Side-chain changes in an antibody Fv modelled against a phospholipase D-like protein

The binder covers a charged helical face and neighbouring loop and strand residues of the target, a phospholipase D-like domain-containing protein from Actinomycetes. All structures and outcomes here are computed, not measured, so the predicted effects on binding may be mistaken.

Target: MRTKPRNGLAIGDLLAAVLLSELCAPSAELWLVSGWLTDIPVLNNQTGQYDALVGEQRRSHLLLTDVLATIADRGAELHVAIRQVDHNERFAQRIIDRVDRGKVSVYRGADLHEKFLVGDDWLMKGSMNFTWNGVQVNEEHIDLEVGRQNAAQQRLELRTRWIEVE

Starting Fv: VH: QVQLKESGPGLVAPSQSLSITCTVSGFSLSDKAVSWIRQPPGKGLEWLGVIWGSGITLYNSAFLSRLSISKDNSKSQVFLKMNSLQTDDTAIYYCVRIYYDQLDVWGAGTTVTVSS VL: DVLMTQTPLSLPVSLGDQASISCRSSQSLDDGDGYTYLEWYLQKPGQSPQLLIYKVSNRFSGVPDRFSGSGSGTDFTLKINRVEAEDLGLYYCFQQTEDQFTFGGGTKLEIK

Predicted structure:
């Protein structure tokens, strides 16, 4: 599935659908990779429609760190790879504040330009940054690939790159 | 339980360097961010900078050329160093924990006077 | 850089009065996450500052309900419904938009 701004399918709606699916049935291993991260609102919760999925939180919007923390709390092993720039440190600190230490790993790279999210049987990649402009109104696009084989290949490459092999 | 305690030199001559140590307890510096904030006499609060759990720093641009924040996680200590002190650097200096984006626990502060 | 302007600089009140303190930013504090990270702190005489309000309108744990915050964009207000003696001191707004962390200049709440 591919998003395009002029053809109607918004990147934010696809991201929300994937994250909602993960809240219902978490992947065992989840990777977020981005060069530029802001803790964006990803689910509209103005009527509390997701309170049962995320527990006792009563917020009008669920932020990316809130959702990722809930997915990790429900058993996902969370891996976050970011470019080493000052902007990303606030997101990284929020993740560390919200997620049990044993359930998240944060990796930093000077040259990180990849942009994707991958679970057990899906891979979301494209030109987008996880920022307000990248998700809401920009000319960015995203591909969602559903399939265990492609997702597993991507996770293997990520493990090789970020989880050192001696 | 959570505490931050600043220890500084008290009196410093102009043009010299300031070194202040913040000793923390009740939390791990590898997990939590610490900010430095100062308050000149009779004036408002000034944010100086932050050191994240990762050890990466962000500074107030007005102090970028002369301010350094570092830490030693194993000693539970955060360090502030400021060069080229002038009399208007006289202030109470605070170290403050950041948790959930909040300046939630403050040290009692240490007074530094810059005077010849 | 984001500048924060507080008014008034000094706010003399009688106990039991309603007090209102204004904070204005040089640019919108609305960012991409649907929240505005605008906070209010109270520094009582001889003490370190303490958090009162976070994200514009949320009271921190233990803060009495006579304190309320409101606003959006560039204009924010702290109100104290009935001022008590323990409320006297210096009030600061604080913003954390992007990589710019800025205090307002302060407002002294004091007895007439």

Numbering is sequential along each chain. Binder residues are marked heavy or light, and all others belong to the target. At the start, heavy CDR-H1 and CDR-H2 meet E89 and Q93, CDR-H3 reaches R90, R94, D97 and R98, and the light chain contacts H61, L63, R90 and R94. Each round is compared with the working design, the best so far.

Round 1. Heavy A33L with light Y37R ranks far worse, and the changes are dropped. Heavy A33 in CDR-H1 packs against Q93, while light Y37 in CDR-L1 hydrogen-bonds to and rests on R94. The variant has no reliable pose. Leucine may crowd Q93, and arginine may repel R94, but the effects cannot be separated.

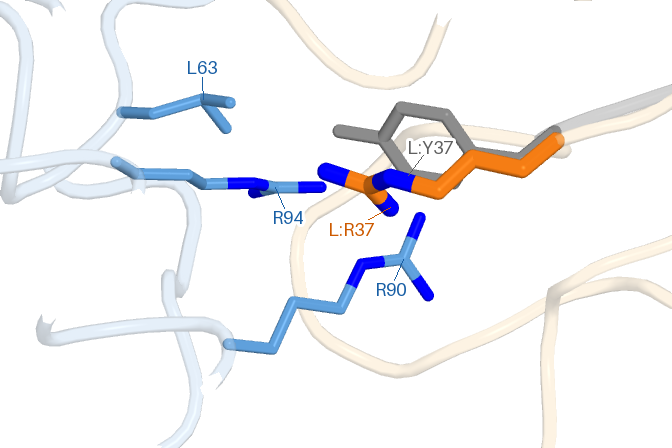
Light Y37R, overlaid on the earlier pose near target L63, R90 and R94, with the old side chain gray, the new one orange and target residues blue. Here and below, any dashes link polar atoms that lie close in one sampled model; the text follows the consensus of the predictions, so the two can differ.

Round 2. With heavy G53S/Y100L the modelled interface improves, and both changes enter the working design. In CDR-H2, serine keeps the glycine's backbone hydrogen bond to Q93 and adds one from its side chain. In CDR-H3, leucine preserves the tyrosine's backbone bond to D97 and its packing against D97 and R98, so an aromatic ring appears unnecessary. Neither change can be credited alone.

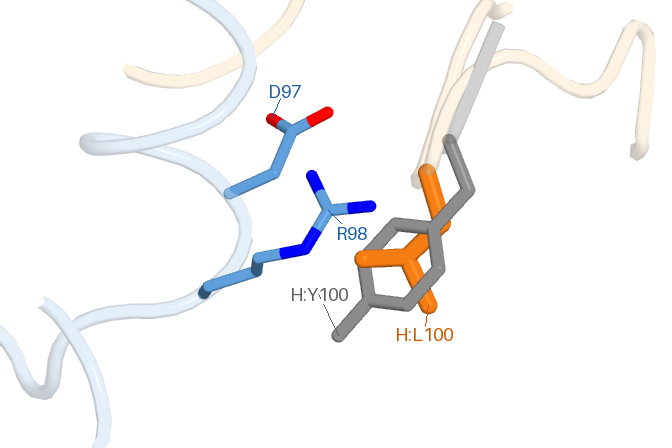
Heavy Y100L beside target D97 and R98.

Round 3. Heavy D101A with light Y37F sends computed binding sharply down. In the working design, heavy D101 of CDR-H3 forms salt bridges with R90, R94 and R98, and light Y37 hydrogen-bonds to R94. No dependable pose emerges, plausibly because these arginines lose a carboxylate and a hydroxyl partner together.

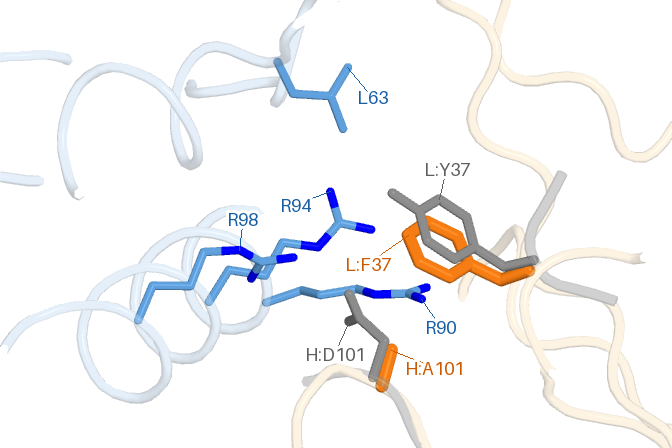
Heavy D101A and light Y37F, overlaid on the earlier pose near target L63, R90, R94 and R98.

Round 4. Light D33I/G34Y leaves predicted binding essentially unchanged and is not kept. At this stage light D33 only grazes P41, L63 and W132, and light G34 has no stable contact. Isoleucine now packs on W132 and tyrosine on P41, yet this extra nonpolar contact from CDR-L1 brings no net advantage.

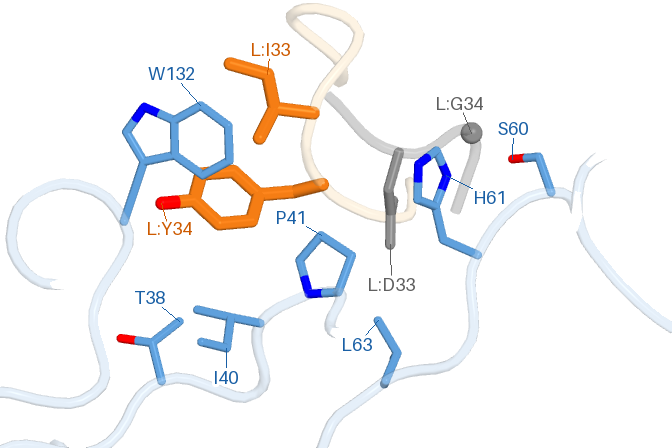
Light D33I/G34Y among target residues including P41, L63 and W132.

Round 5. Heavy D101E with light Y35T ranks about level, so the working design stands. Glutamate retains the salt bridges to R94 and R98 but loses R90 and approaches the like charge of D97. In CDR-L1, threonine gives up the tyrosine's hydrogen bond to the H61 backbone and its packing on H61 and L63, merely brushing L63. Light Q96 also loses its bond to R90. Keeping an acid among the arginines may explain the tolerance.

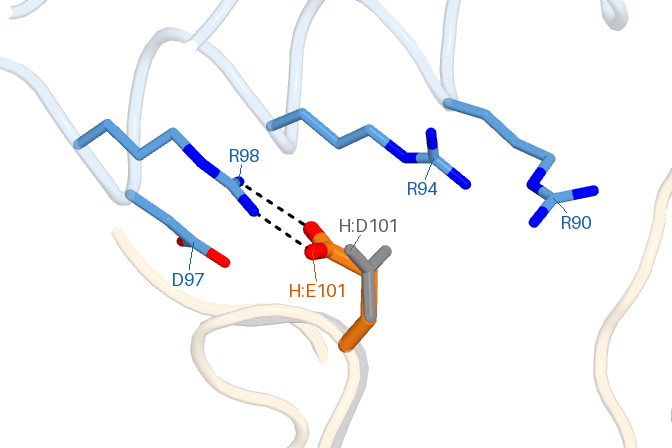
Heavy D101E with target R90, R94, D97 and R98.

Round 6. Heavy K32D with light Y35F is far inferior by the score. Heavy K32 in CDR-H1, initially salt-bridged to D97, only skims Q93 and D97 in the working design, and aspartate could bring repulsion there. Phenylalanine cannot make the bond from light Y35 to the H61 backbone. That bond was dispensable in round 5, which points toward the charge reversal, though the variant gives no trustworthy pose to check.

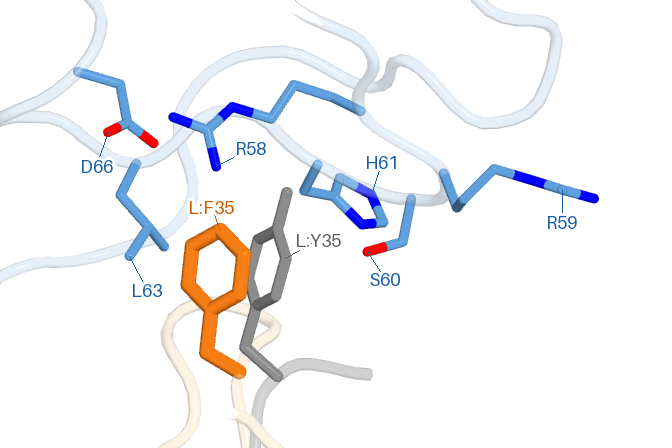
Light Y35F, overlaid on the earlier pose near target residues including S60, H61 and L63.

Round 7. For heavy S54A with light Y37D, computed binding holds about steady, and neither is adopted. Alanine in CDR-H2 forfeits the serine's hydrogen bond to E89. Aspartate replaces the tyrosine's bond and packing on R94 with salt bridges to R90 and R94, while light Y35 loses its bond to H61. The new charge pairing may offset these losses.

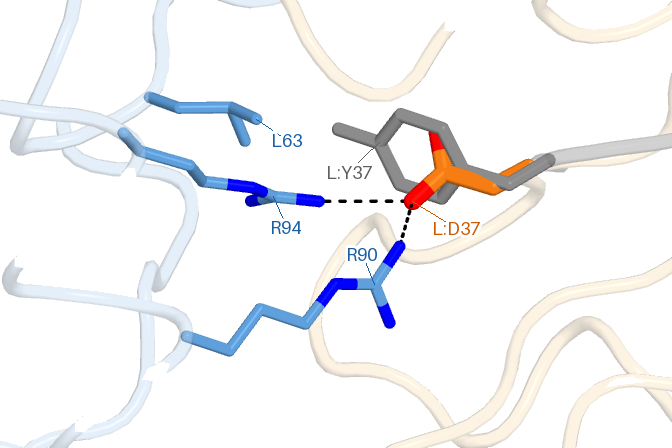
Light Y37D near target L63, R90 and R94.

Round 8. Under heavy K32F/D101P the modelled interface deteriorates severely. Phenylalanine removes a positive charge near D97, while proline removes the acid serving R90, R94 and R98 and may distort CDR-H3. The pose is too uncertain to read. Loss of that acid is a suspect shared with round 3, although neither round isolates it.

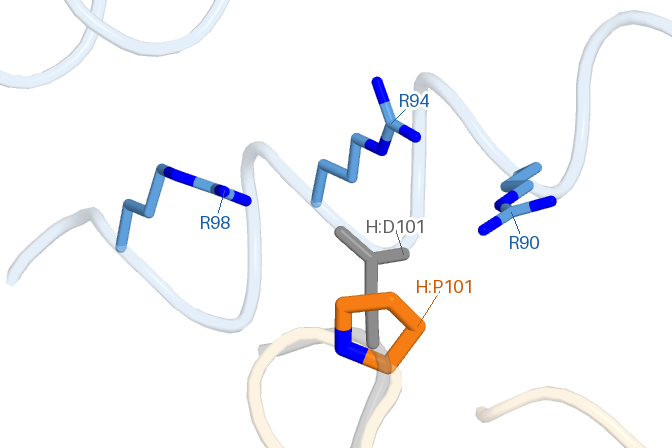
Heavy D101P, overlaid on the earlier pose near target R90, R94 and R98.

Round 9. Heavy S53A/Q102E makes little difference to the ranking and is set aside. Alanine keeps the backbone hydrogen bond to Q93 but loses the side-chain one. Heavy position 102 in CDR-H3 makes no lasting contact as either residue. The serine hydroxyl therefore seems to contribute little, which cautions against assigning it the gain in round 2.

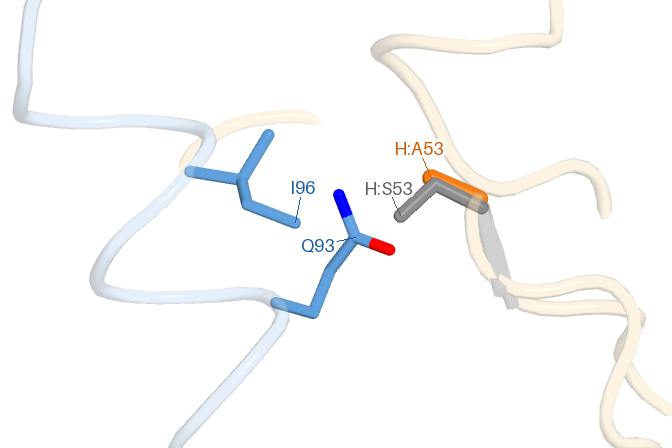
Heavy S53A beside target Q93 and I96.

Round 10. Predicted binding is improved by light D30L/R59Q, which joins the working design. Neither position, in CDR-L1 and CDR-L2 respectively, touches the target consistently before or after. Elsewhere, light D33 gains a backbone hydrogen bond to H61 but nears the like charge of D39, and heavy D31 loses its salt bridge to target R101. The contacts do not clearly explain the gain, which may reflect a shift in loop conformation.

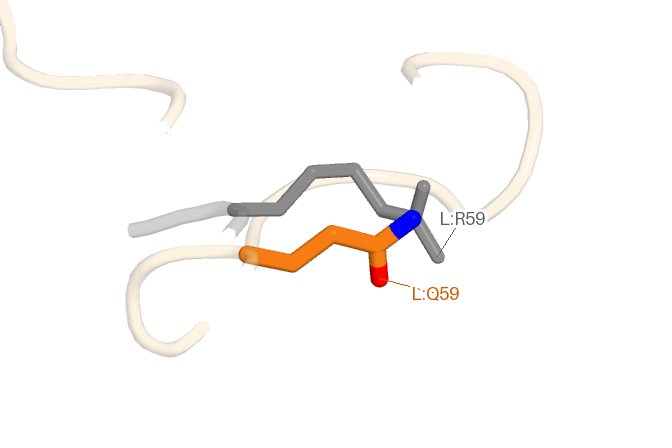
Light R59Q, with no target residue close enough to be drawn.

Round 11. Heavy D31H/S54R ranks much worse. Histidine in CDR-H1 keeps the backbone bond to Q93 and adds packing on I96 and target R101. Arginine abandons the serine's bond to E89 and lies against the similarly charged R108. Heavy W52 also loses its packing on R90, and heavy D101 its bridge to R98. Since alanine was tolerated at heavy 54, repulsion or bulk is a likelier cause than the missing hydrogen bond.

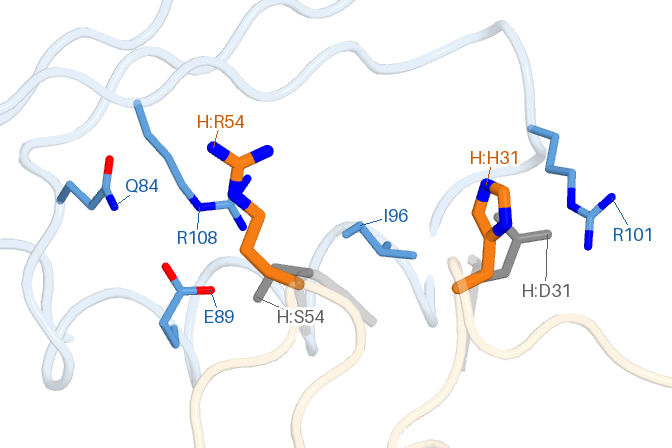
Heavy D31H/S54R with target Q84, E89, I96, R101 and R108.

Round 12. Computed binding goes down with heavy Y99D and light D33F. Heavy Y99 in CDR-H3 packs on D97, whereas aspartate sets a like charge beside it. Light D33, which by now bridges to R94, bonds to H61 and packs on L63, trades these contacts for phenylalanine packing on P41 and W132. Gains elsewhere, including a restored bridge from heavy D31 to target R101, do not compensate. Repulsion at D97 and the lost polar contacts may both contribute.

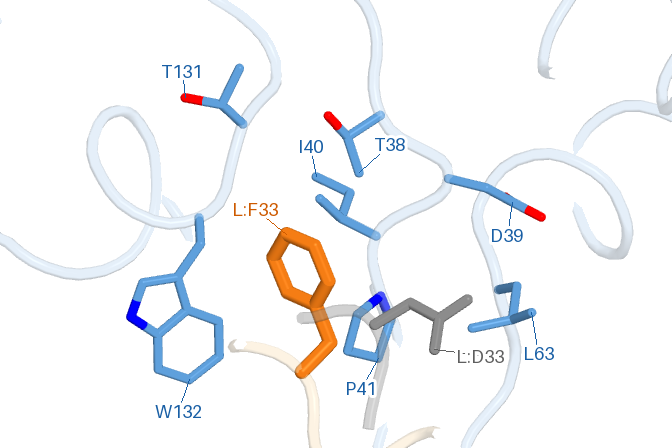
Light D33F among target residues including D39, P41, L63 and W132.

Round 13. Light Q96N/F101Y is roughly equivalent by the score and is not retained. In CDR-L3, asparagine bonds to R90 through its backbone in place of the glutamine's side-chain bond. Either aromatic ring at light 101 makes only glancing contact with R90. Heavy D101 loses its bridge to R98 without evident net cost.

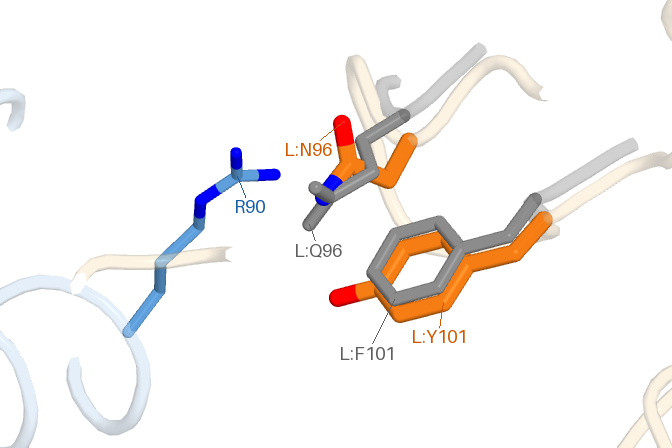
Light Q96N/F101Y beside target R90.

Round 14. Light D33N/Y54F leaves predicted binding about the same, and the working design stays. Asparagine keeps the H61 and L63 contacts and replaces the like-charge approach to D39 with a hydrogen bond to its backbone, but surrenders the R94 salt bridge, so the effects may cancel. Light 54, in the framework, has no persistent contact either way. Light Y37 gains packing on R94, while heavy W52 loses it on R90.

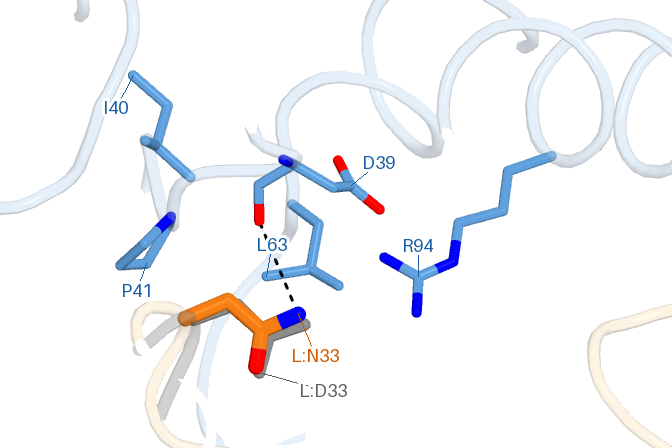
Light D33N among target D39, I40, P41, L63 and R94.

The best design overall is that of round 10, carrying heavy G53S/Y100L and light D30L/R59Q. It ranks far better than the start, and its predicted interface is confident.

Final Fv: VH: QVQLKESGPGLVAPSQSLSITCTVSGFSLSDKAVSWIRQPPGKGLEWLGVIWSSGITLYNSAFLSRLSISKDNSKSQVFLKMNSLQTDDTAIYYCVRIYLDQLDVWGAGTTVTVSS VL: DVLMTQTPLSLPVSLGDQASISCRSSQSLLDGDGYTYLEWYLQKPGQSPQLLIYKVSNQFSGVPDRFSGSGSGTDFTLKINRVEAEDLGLYYCFQQTEDQFTFGGGTKLEIK

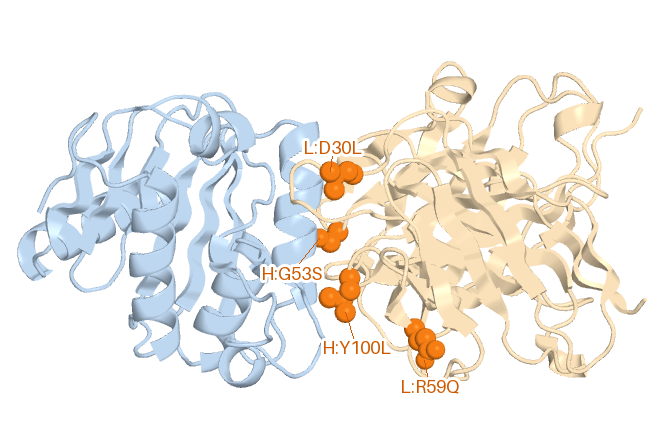
The whole final complex, with the target pale blue, the binder pale orange and side chains that differ from the start as orange spheres.

The predictions favor a binder that answers the charges along the target helix, although paired changes make each preference an inference. R90, R94 and R98 call for aspartate or glutamate at heavy 101, supported by tyrosine or aspartate at light 37 and a hydrogen bond to R90 from light 96. D97 is well served by heavy K32, the ring of heavy Y99 and the backbone and packing of heavy L100. Around E89 and Q93, the models favor small residues at heavy 33, 53 and 54, with heavy W52 and I56 supplying packing. Light D33 and Y35 cover H61 and L63 but allow some substitution, and added bulk toward P41 and W132 shows no benefit. The changes to avoid are removing the acid at heavy 101, placing acids beside D97 at heavy 32 or 99, and pointing arginine toward R94 or R108.